The target is a YdhG-like domain-containing protein from Gammaproteobacteria: MAIEHSVIMSVLSSLECRTNFTIKKITEYMLPHLKEPVYLHGSASDCQLVIRPAYEVFLADLSGLEGVKHKHGYFHNNEMTRFPKRVQKSLNGIHYGLAFKFEDEAAVKRFIKRLIGIINGD

The starting design is a 70-residue helical minibinder: QPSARDLEDVQALAEEGQLYERLLARKQGRPINVTEADARAYARRRLQEDDGDAGADELLAKAWDIVVQQ

This is the structural model for those sequences.
């Protein structure tokens, strides 16, 4: 159903993603050779990867990958500081992104490789 | 009077809009030709939290003008 946090971390490390920080349940990873972050949120078997909202253009592609599920709507968390905010009346909102869950290690690899391909224009 | 944080928030939305429009053009097979107007329209859509709040619209316009002139 859902894989462990440590498995996702292992996959990200194997794909040469770098961590910048971990605050609370948020770890910011930088994609290899890119200035693009993804966030790992959660702990144990309740975790997800979050990408910036602009990738909604390719939401069907990403959600269609075997073993990858998009969590309906946006995920909000103030520790995702490189993502845009949902701005309110005072322009003081909460950072947000698109959250995905994974069935197994292979699903995480497919997702990250597809995301990198989207960024690179493949 | 936009704060430094307001300018940072608008900058992040402008960058998101540029990325969004670039991705959309690529998916549609169009040349990537993102204009300032496209990015501003995207940012305005994301800032539409309370319909027609003149104070928020004015702050957005001021913050946007500062960001795009830089």
């Amino acid at each position: 159903m859902a894989i462990e946090h440590s498995v996702i971390m292992s996959v990200l490390s194997s794909l040469e993603c770098r961590t910048n920080f971990t605050i609370k349940k948020i770890t910011e990873y930088m994609l290899p050779h890119l200035k693009e972050p993804v966030y790992l949120h959660g702990s144990a078997s309740d975790c997800q990867l979050v990408i910036r909202p602009a990738y909604e253009v390719f939401l069907a592609d990403l959600s269609g990958l075997e073993g990858v599920k998009h969590k309906h709507g946006y995920f909000h968390n103030n520790e995702m500081t490189r993502f845009p905010k949902r701005v309110q009346k005072s322009l003081n909102g909460i950072h947000y992104g698109l959250a995905f869950k994974f069935e197994d290690e292979a699903a995480v690899k497919r997702f990250i490789k597809r995301l990198i391909g989207i960024i690179n224009g493949d | 009077q936009p704060s430094a944080r307001d300018l940072e928030d608008v900058q992040a939305l402008a960058e998101e809009g540029q990325l969004y429009e670039r991705l959309l053009a690529r998916k549609q097979g169009r040349p990537i030709n993102v204009t300032e107007a496209d990015a501003r329209a995207y940012a305005r859509r994301r800032l539409q939290e309370d319909d027609g709040d003149a104070g928020a619209d004015e702050l957005l316009a001021k913050a946007w003008d500062i960001v795009v002139q830089q």

The site on the target combines a largely nonpolar helical patch, from Pro53 to Phe58 with Ile118 nearby, and a basic loop running from Pro84 to Asn92. The binder's first helix lies across the patch and reaches the loop, while its second helix meets the loop and the target's Glu56, Tyr74 and Tyr96.

All structures and effects on binding described here are computed and have not been tested experimentally. Each mutant is made from, and compared with, the best design so far, called the incumbent.

## Positions 16, 23 and 24

Introduced together, glutamine in place of Glu16, phenylalanine in place of Leu23 and lysine in place of Leu24 give a predicted affinity that is severely compromised. In the incumbent, Glu16 forms a salt bridge with target Arg52, and both leucines rest on target Val57. The mutant cannot be placed reliably on the target, and no single replacement can be blamed.

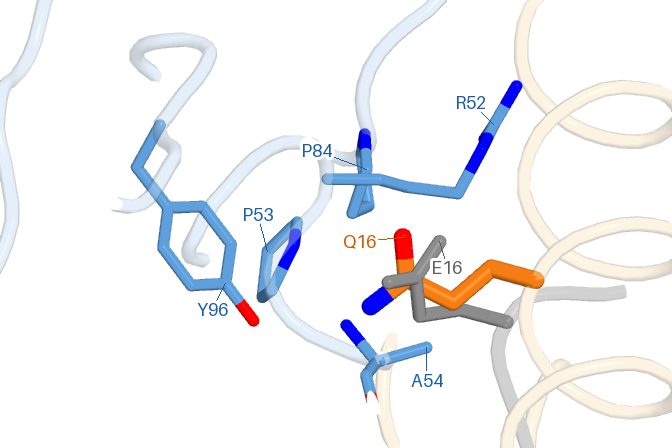
Glutamine (orange) in place of Glu16 (gray), with target residues including Arg52, Ala54 and Pro84 in blue. Each close-up shows one of several predicted models, with close polar atoms joined by dashes; a bond that most other predictions lack is treated as absent in the text.

## Position 48

Binding-wise, the mutant with arginine in place of Gln48 is predicted to be essentially unchanged. Neither side chain makes lasting contact with the target from this spot on the second helix, and the incumbent stays.

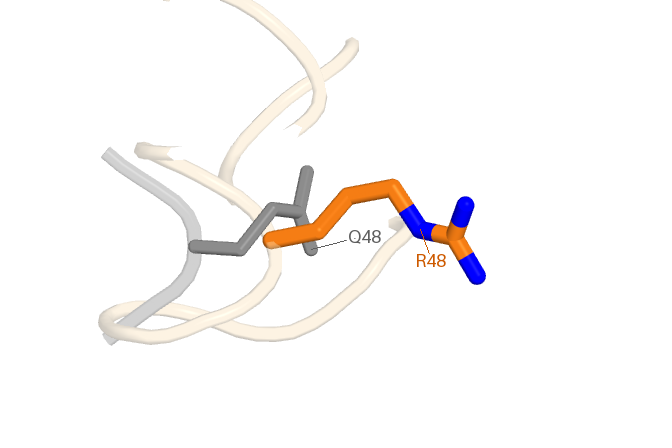
Arginine in place of Gln48, with no target residue near enough to show.

## Positions 23, 24 and 49

Lysine in place of Leu23, phenylalanine in place of Leu24 and threonine in place of Glu49 bring a large loss in computed affinity. Glu49 only grazes the target's loop, whereas Leu23 nestles among target Ala54, Tyr55, Val57 and Phe58. Burying a charge there is plausibly costly, but the replacements are not separated and the mutant has no dependable bound structure.

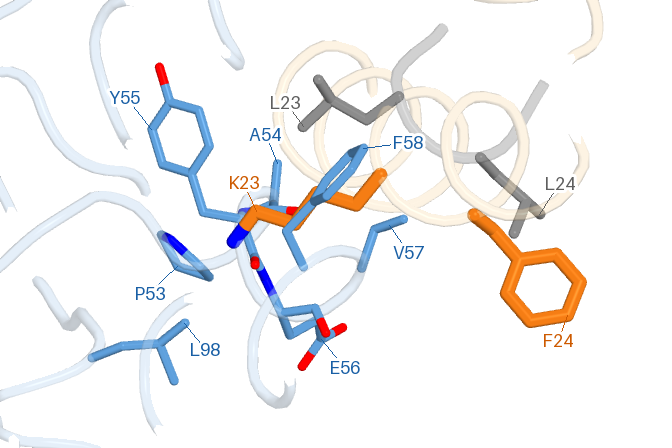
Lysine in place of Leu23 and phenylalanine in place of Leu24, laid onto the incumbent's pose near target Tyr55, Val57 and Phe58.

## Positions 6, 23 and 47

Tyrosine in place of Asp6, serine in place of Leu23 and tyrosine in place of Leu47 are expected to weaken binding. Asp6 hardly reaches target Ser90, but Leu23 covers the helical patch and Leu47 leans on target Val87. Disturbing either nonpolar contact could account for the loss, although how this mutant sits is uncertain.

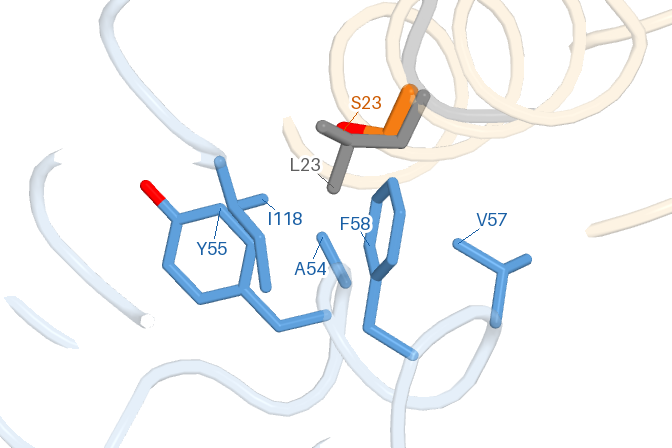
Serine in place of Leu23, beside target Ala54, Tyr55, Val57 and Phe58.

## Position 50

With threonine in place of Asp50, predicted binding stays about level with the incumbent's. The aspartate has no regular partner, while threonine lies against target Arg86 and hydrogen bonds to the backbone of target Val87. Added contacts do not always bring a gain, and the replacement is not kept.

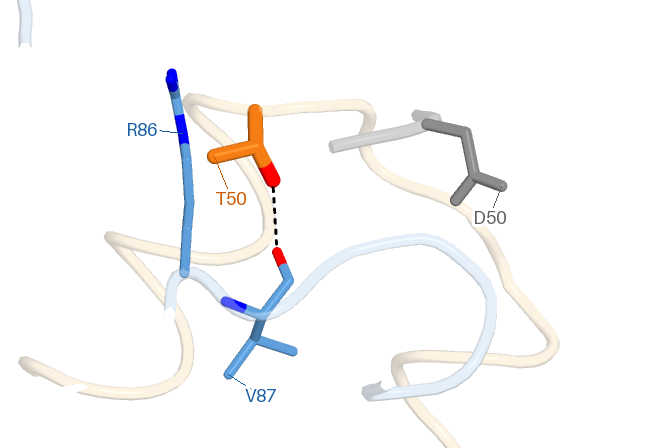
Threonine in place of Asp50 near target Arg86 and Val87, with the incumbent laid onto the mutant's pose.

## Position 46

Introduced into the second helix, glutamate in place of Arg46 gives an improved predicted affinity. The arginine pairs with target Glu56 and hydrogen bonds to target Tyr74 and Tyr96. Glutamate keeps a bond to Tyr96 and pairs with target Arg86 instead, while binder Leu13 gains contact with target Pro84. A negative charge probably suits the neighboring basic loop better. This mutant becomes the incumbent.

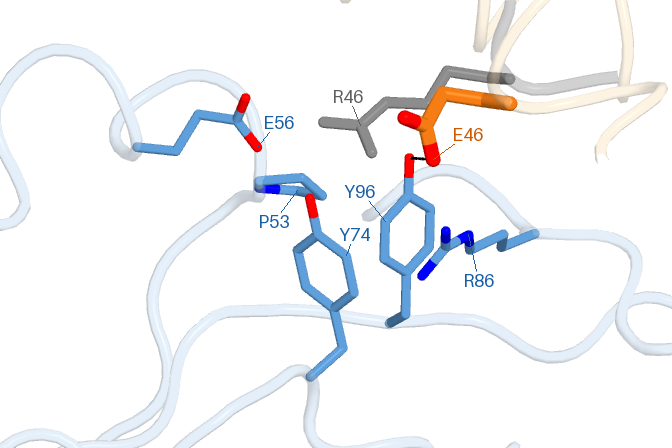
Glutamate in place of Arg46, among target Glu56, Tyr74, Arg86 and Tyr96.

## Position 11

In modeled binding, the mutant with arginine in place of Gln11 is about the same. Neither residue engages the target from this first-helix position. Binder Ala12 and Glu16 lose contact with target Pro84 and Pro53, respectively, at no evident cost. Gln11 stays.

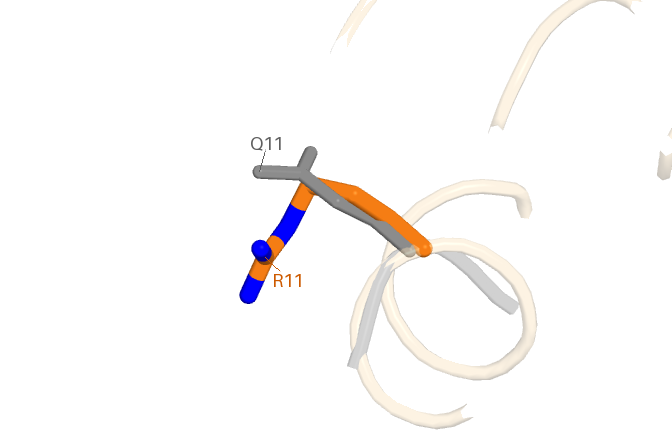
Arginine in place of Gln11, with no target residue close enough to draw.

## Position 16

Methionine in place of Glu16, modeled against the target, shows a loss in affinity. It still touches target Arg52, Pro53, Ala54 and Pro84, but lacks glutamate's salt bridge to Arg52 and hydrogen bond to the Ala54 backbone. Filling the space is apparently not enough without the carboxylate.

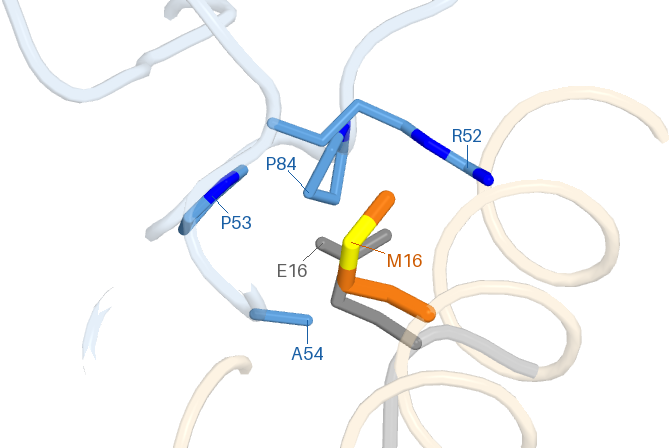
Methionine in place of Glu16, beside target Arg52, Pro53, Ala54 and Pro84.

## Position 20

Valine in place of Tyr20 is expected to weaken binding greatly. The tyrosine spreads over target Ala54, Glu56 and Val57, and with valine no convincing complex emerges. A short, branched side chain probably cannot span that surface, and valine is also a relatively poor helix former.

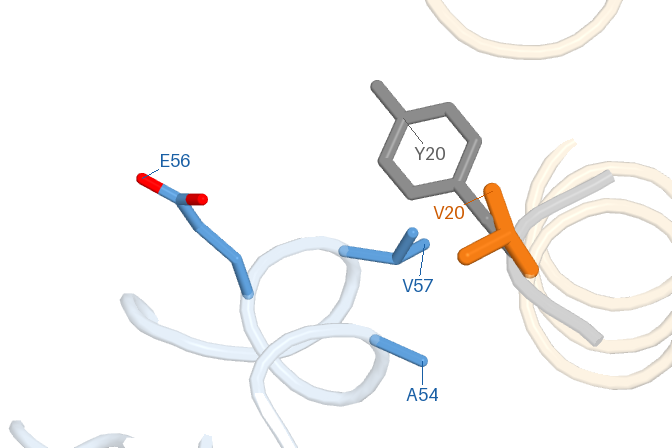
Valine in place of Tyr20, facing target Ala54, Glu56 and Val57.

## Positions 16, 23 and 46

With tyrosine in place of each of Glu16, Leu23 and Glu46, predicted binding deteriorates sharply. The mutant gives up the carboxylates that pair with target Arg52 and Arg86 and adds bulk opposite the helical patch. Its placement is unresolved, and any of these changes could contribute.

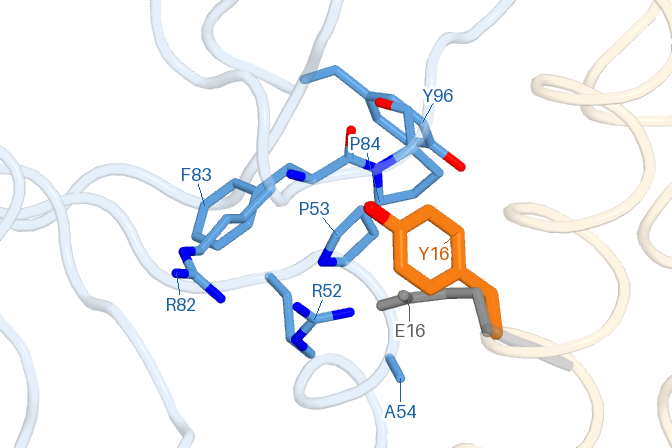
Tyrosine in place of Glu16, laid onto the incumbent's pose near target Arg52, Pro53, Ala54 and Pro84.

## Position 23

Introduced alone, tyrosine in place of Leu23 gives a computed affinity that is badly compromised. This one replacement is enough to leave the binder without a trustworthy docked position. The space that leucine occupies among target Ala54, Tyr55, Val57 and Phe58 seems unable to take a large ring with a polar tip.

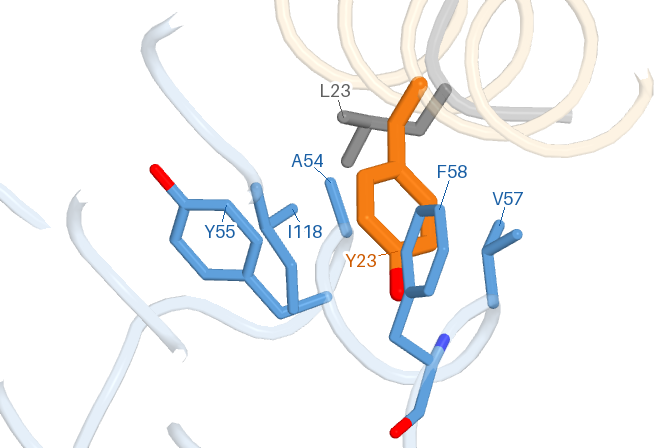
Tyrosine in place of Leu23, laid onto the incumbent's pose near target Tyr55, Val57, Phe58 and Ile118.

## Position 51

Binding-wise, the mutant with leucine in place of Asp51 is predicted to be greatly improved. The aspartate makes no sustained contact, whereas leucine reaches from the second helix onto target Val87 and Gln88, probably burying more nonpolar surface. Elsewhere, binder Arg5 meets target Asn92, binder Asp9 shifts its packing from target Lys85 to Val87, and binder Arg26 hydrogen bonds to the backbone of target Ile119. The new incumbent carries both Glu46 and Leu51.

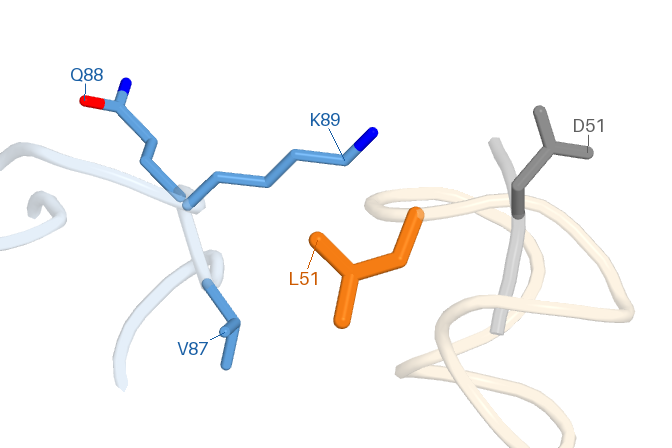
Leucine in place of Asp51, beside target Val87, Gln88 and Lys89.

## Position 47

Alanine in place of Leu47 brings a loss in modeled affinity. Leucine presses against target Val87, which alanine's methyl group scarcely reaches. The salt bridge from binder Glu46 to target Arg86 and the contact of binder Leu51 with target Gln88 also disappear, suggesting that Leu47 helps seat the loop against its neighbors.

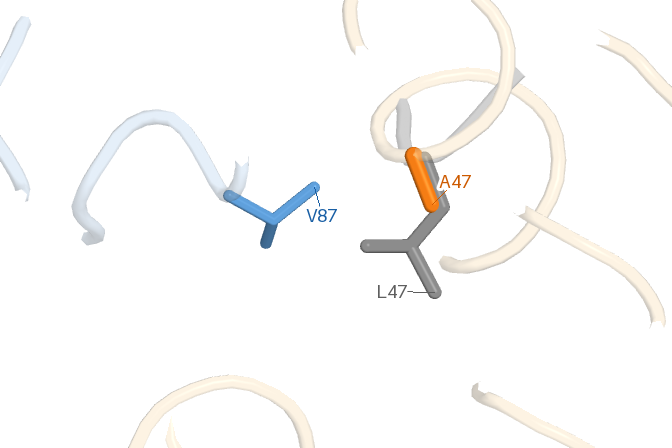
Alanine in place of Leu47, opposite target Val87.

## Position 9

Glutamine in place of Asp9 is expected to weaken binding. Contact with target Val87 survives, but the neutral amide cannot form aspartate's salt bridge with target Lys85. New hydrogen bonds from binder Arg5 to target Leu91 and Asn92 apparently do not compensate.

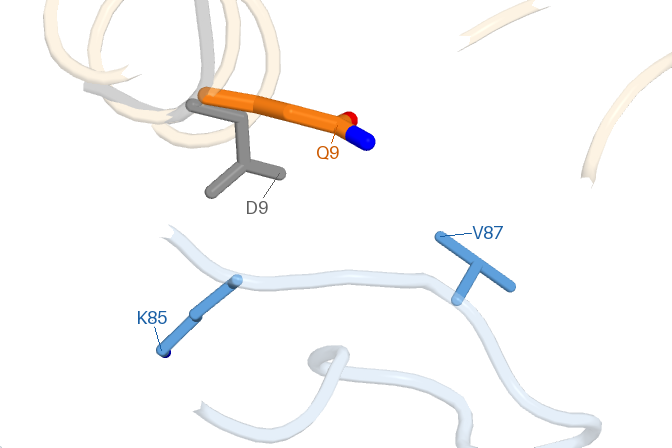
Glutamine in place of Asp9, near target Lys85 and Val87.

## Position 16 revisited

With methionine in place of Glu16, now alongside Leu51, predicted binding again deteriorates. Methionine preserves the packing but forfeits the polar links to target Arg52 and Ala54, and binder Leu19 once more loses touch with Arg52. The added contact at the loop does not seem to make this glutamate dispensable.

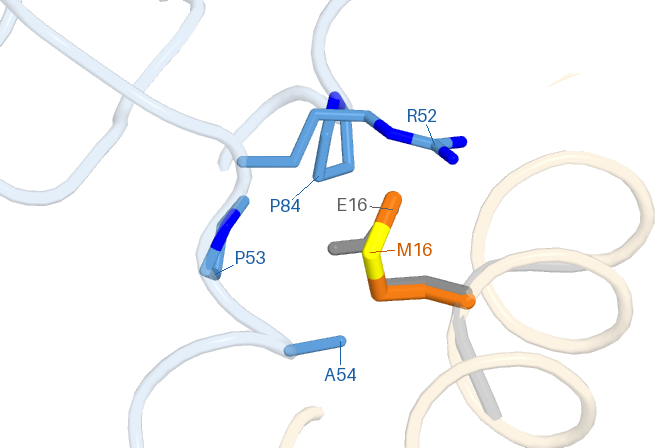
Methionine in place of Glu16, with target Arg52, Pro53, Ala54 and Pro84.

## Position 9 revisited

Introduced into the binder, glutamate in place of Asp9 gives a reduced predicted affinity. The charge is the same, yet the longer side chain lies against target Lys85 and Val87 without forming the salt bridge. Taken with the glutamine result, this suggests that length matters here and that charge alone is insufficient.

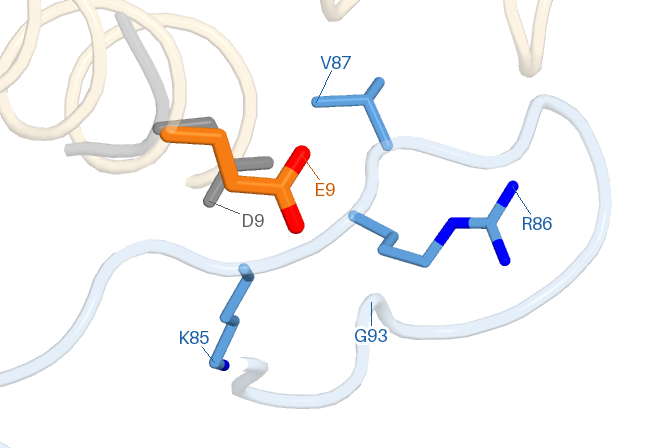
Glutamate in place of Asp9, near target Lys85, Arg86 and Val87.

## Positions 14, 48 and 50

In computed binding, the mutant with arginine in place of both Ala14 and Gln48 and threonine in place of Asp50 is improved. Neither arginine holds a contact with the target. In the incumbent, Asp50 by now touches target Arg86 and Val87, with a salt bridge to the former and a hydrogen bond to the latter's backbone. Threonine keeps only the hydrogen bond, while binder Glu49 settles against Arg86.

These contacts do not explain the gain. Arg48 and Thr50 were each neutral on the starting design, but the background has changed, so Arg14 cannot be given the credit. All three are carried forward.

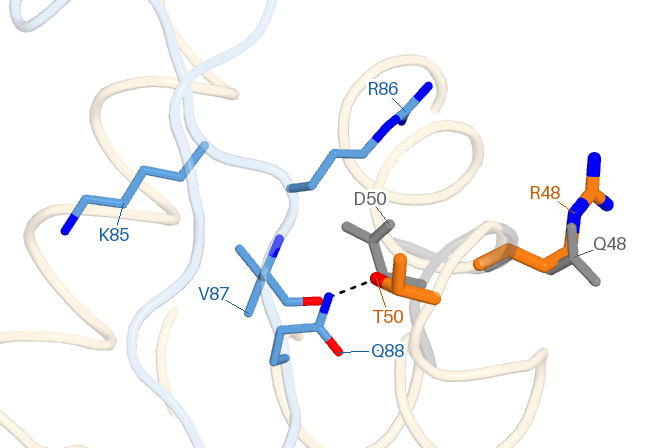
Threonine in place of Asp50 and arginine in place of Gln48, near target Lys85 through Gln88.

## Positions 23, 26 and 46

Isoleucine in place of Leu23, glycine in place of Arg26 and glutamine in place of Glu46 are expected to weaken binding severely. Isoleucine stays on the patch but trades target Ala54 for Ile118. Glycine loses arginine's hydrogen bond to the Ile118 backbone and its contact with target Gly121, and glutamine engages neither target Arg86 nor Tyr96. The whole binder shifts, and the loss cannot be assigned to one replacement.

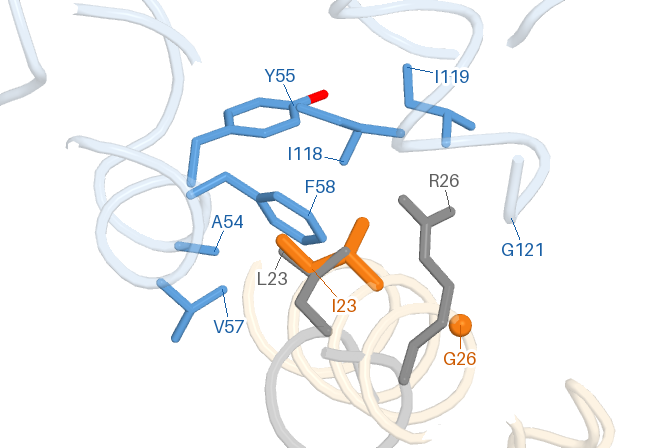
Isoleucine in place of Leu23 and glycine in place of Arg26, near target Val57, Phe58, Ile118 and Gly121.

## Position 12

With glycine in place of Ala12, predicted binding persists about unchanged. Alanine rests on target Pro84, which glycine only brushes. Other contacts lapse too, including the salt bridge from binder Asp9 to target Lys85, so that bridge may not fully explain the preference for aspartate. The incumbent is retained.

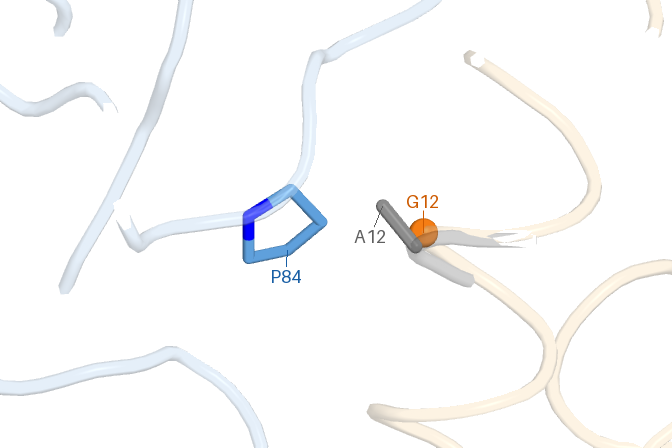
Glycine in place of Ala12, beside target Pro84.

## The resulting design and what the target favors

The best design overall combines Arg14, Glu46, Arg48, Thr50 and Leu51 and is predicted to bind far better than the start: QPSARDLEDVQALREEGQLYERLLARKQGRPINVTEADARAYARRELRETLGDAGADELLAKAWDIVVQQ

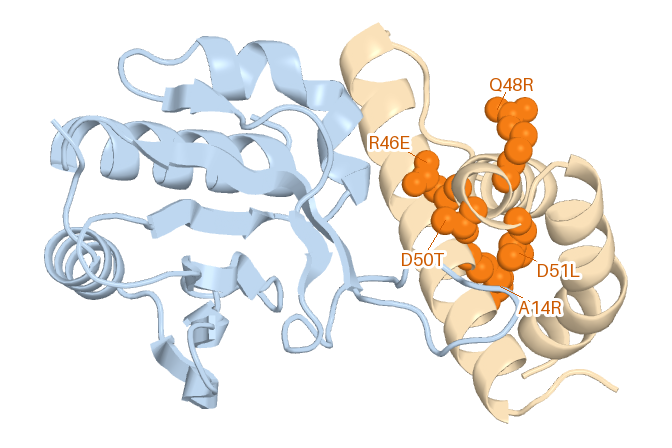
The final complex, with the target pale blue, the binder pale orange and side chains that differ from the start as orange spheres.

On the binder's first helix, the predictions favor a broad side chain such as tyrosine at position 20 and leucine at 23, both covering the patch around target Ala54 and Val57. They also favor well-placed acids: glutamate at 16 for target Arg52 and the Ala54 backbone, and the shorter aspartate at 9, near target Lys85.

On the second helix, they favor glutamate at 46, facing target Arg86 and Tyr96, and leucines at 47 and 51 against target Val87. Leu51 gives the largest predicted gain of any single replacement. Binder positions 11, 12, 48 and 50 tolerate the single changes tried.

The predictions argue against neutralizing binder Glu16, lengthening Asp9, shrinking Tyr20 or Leu47, and placing arginine at 46 or aspartate at 51. Binder Leu23 is best left alone: every mutant that alters it is expected to bind more weakly, although only tyrosine is tested there by itself.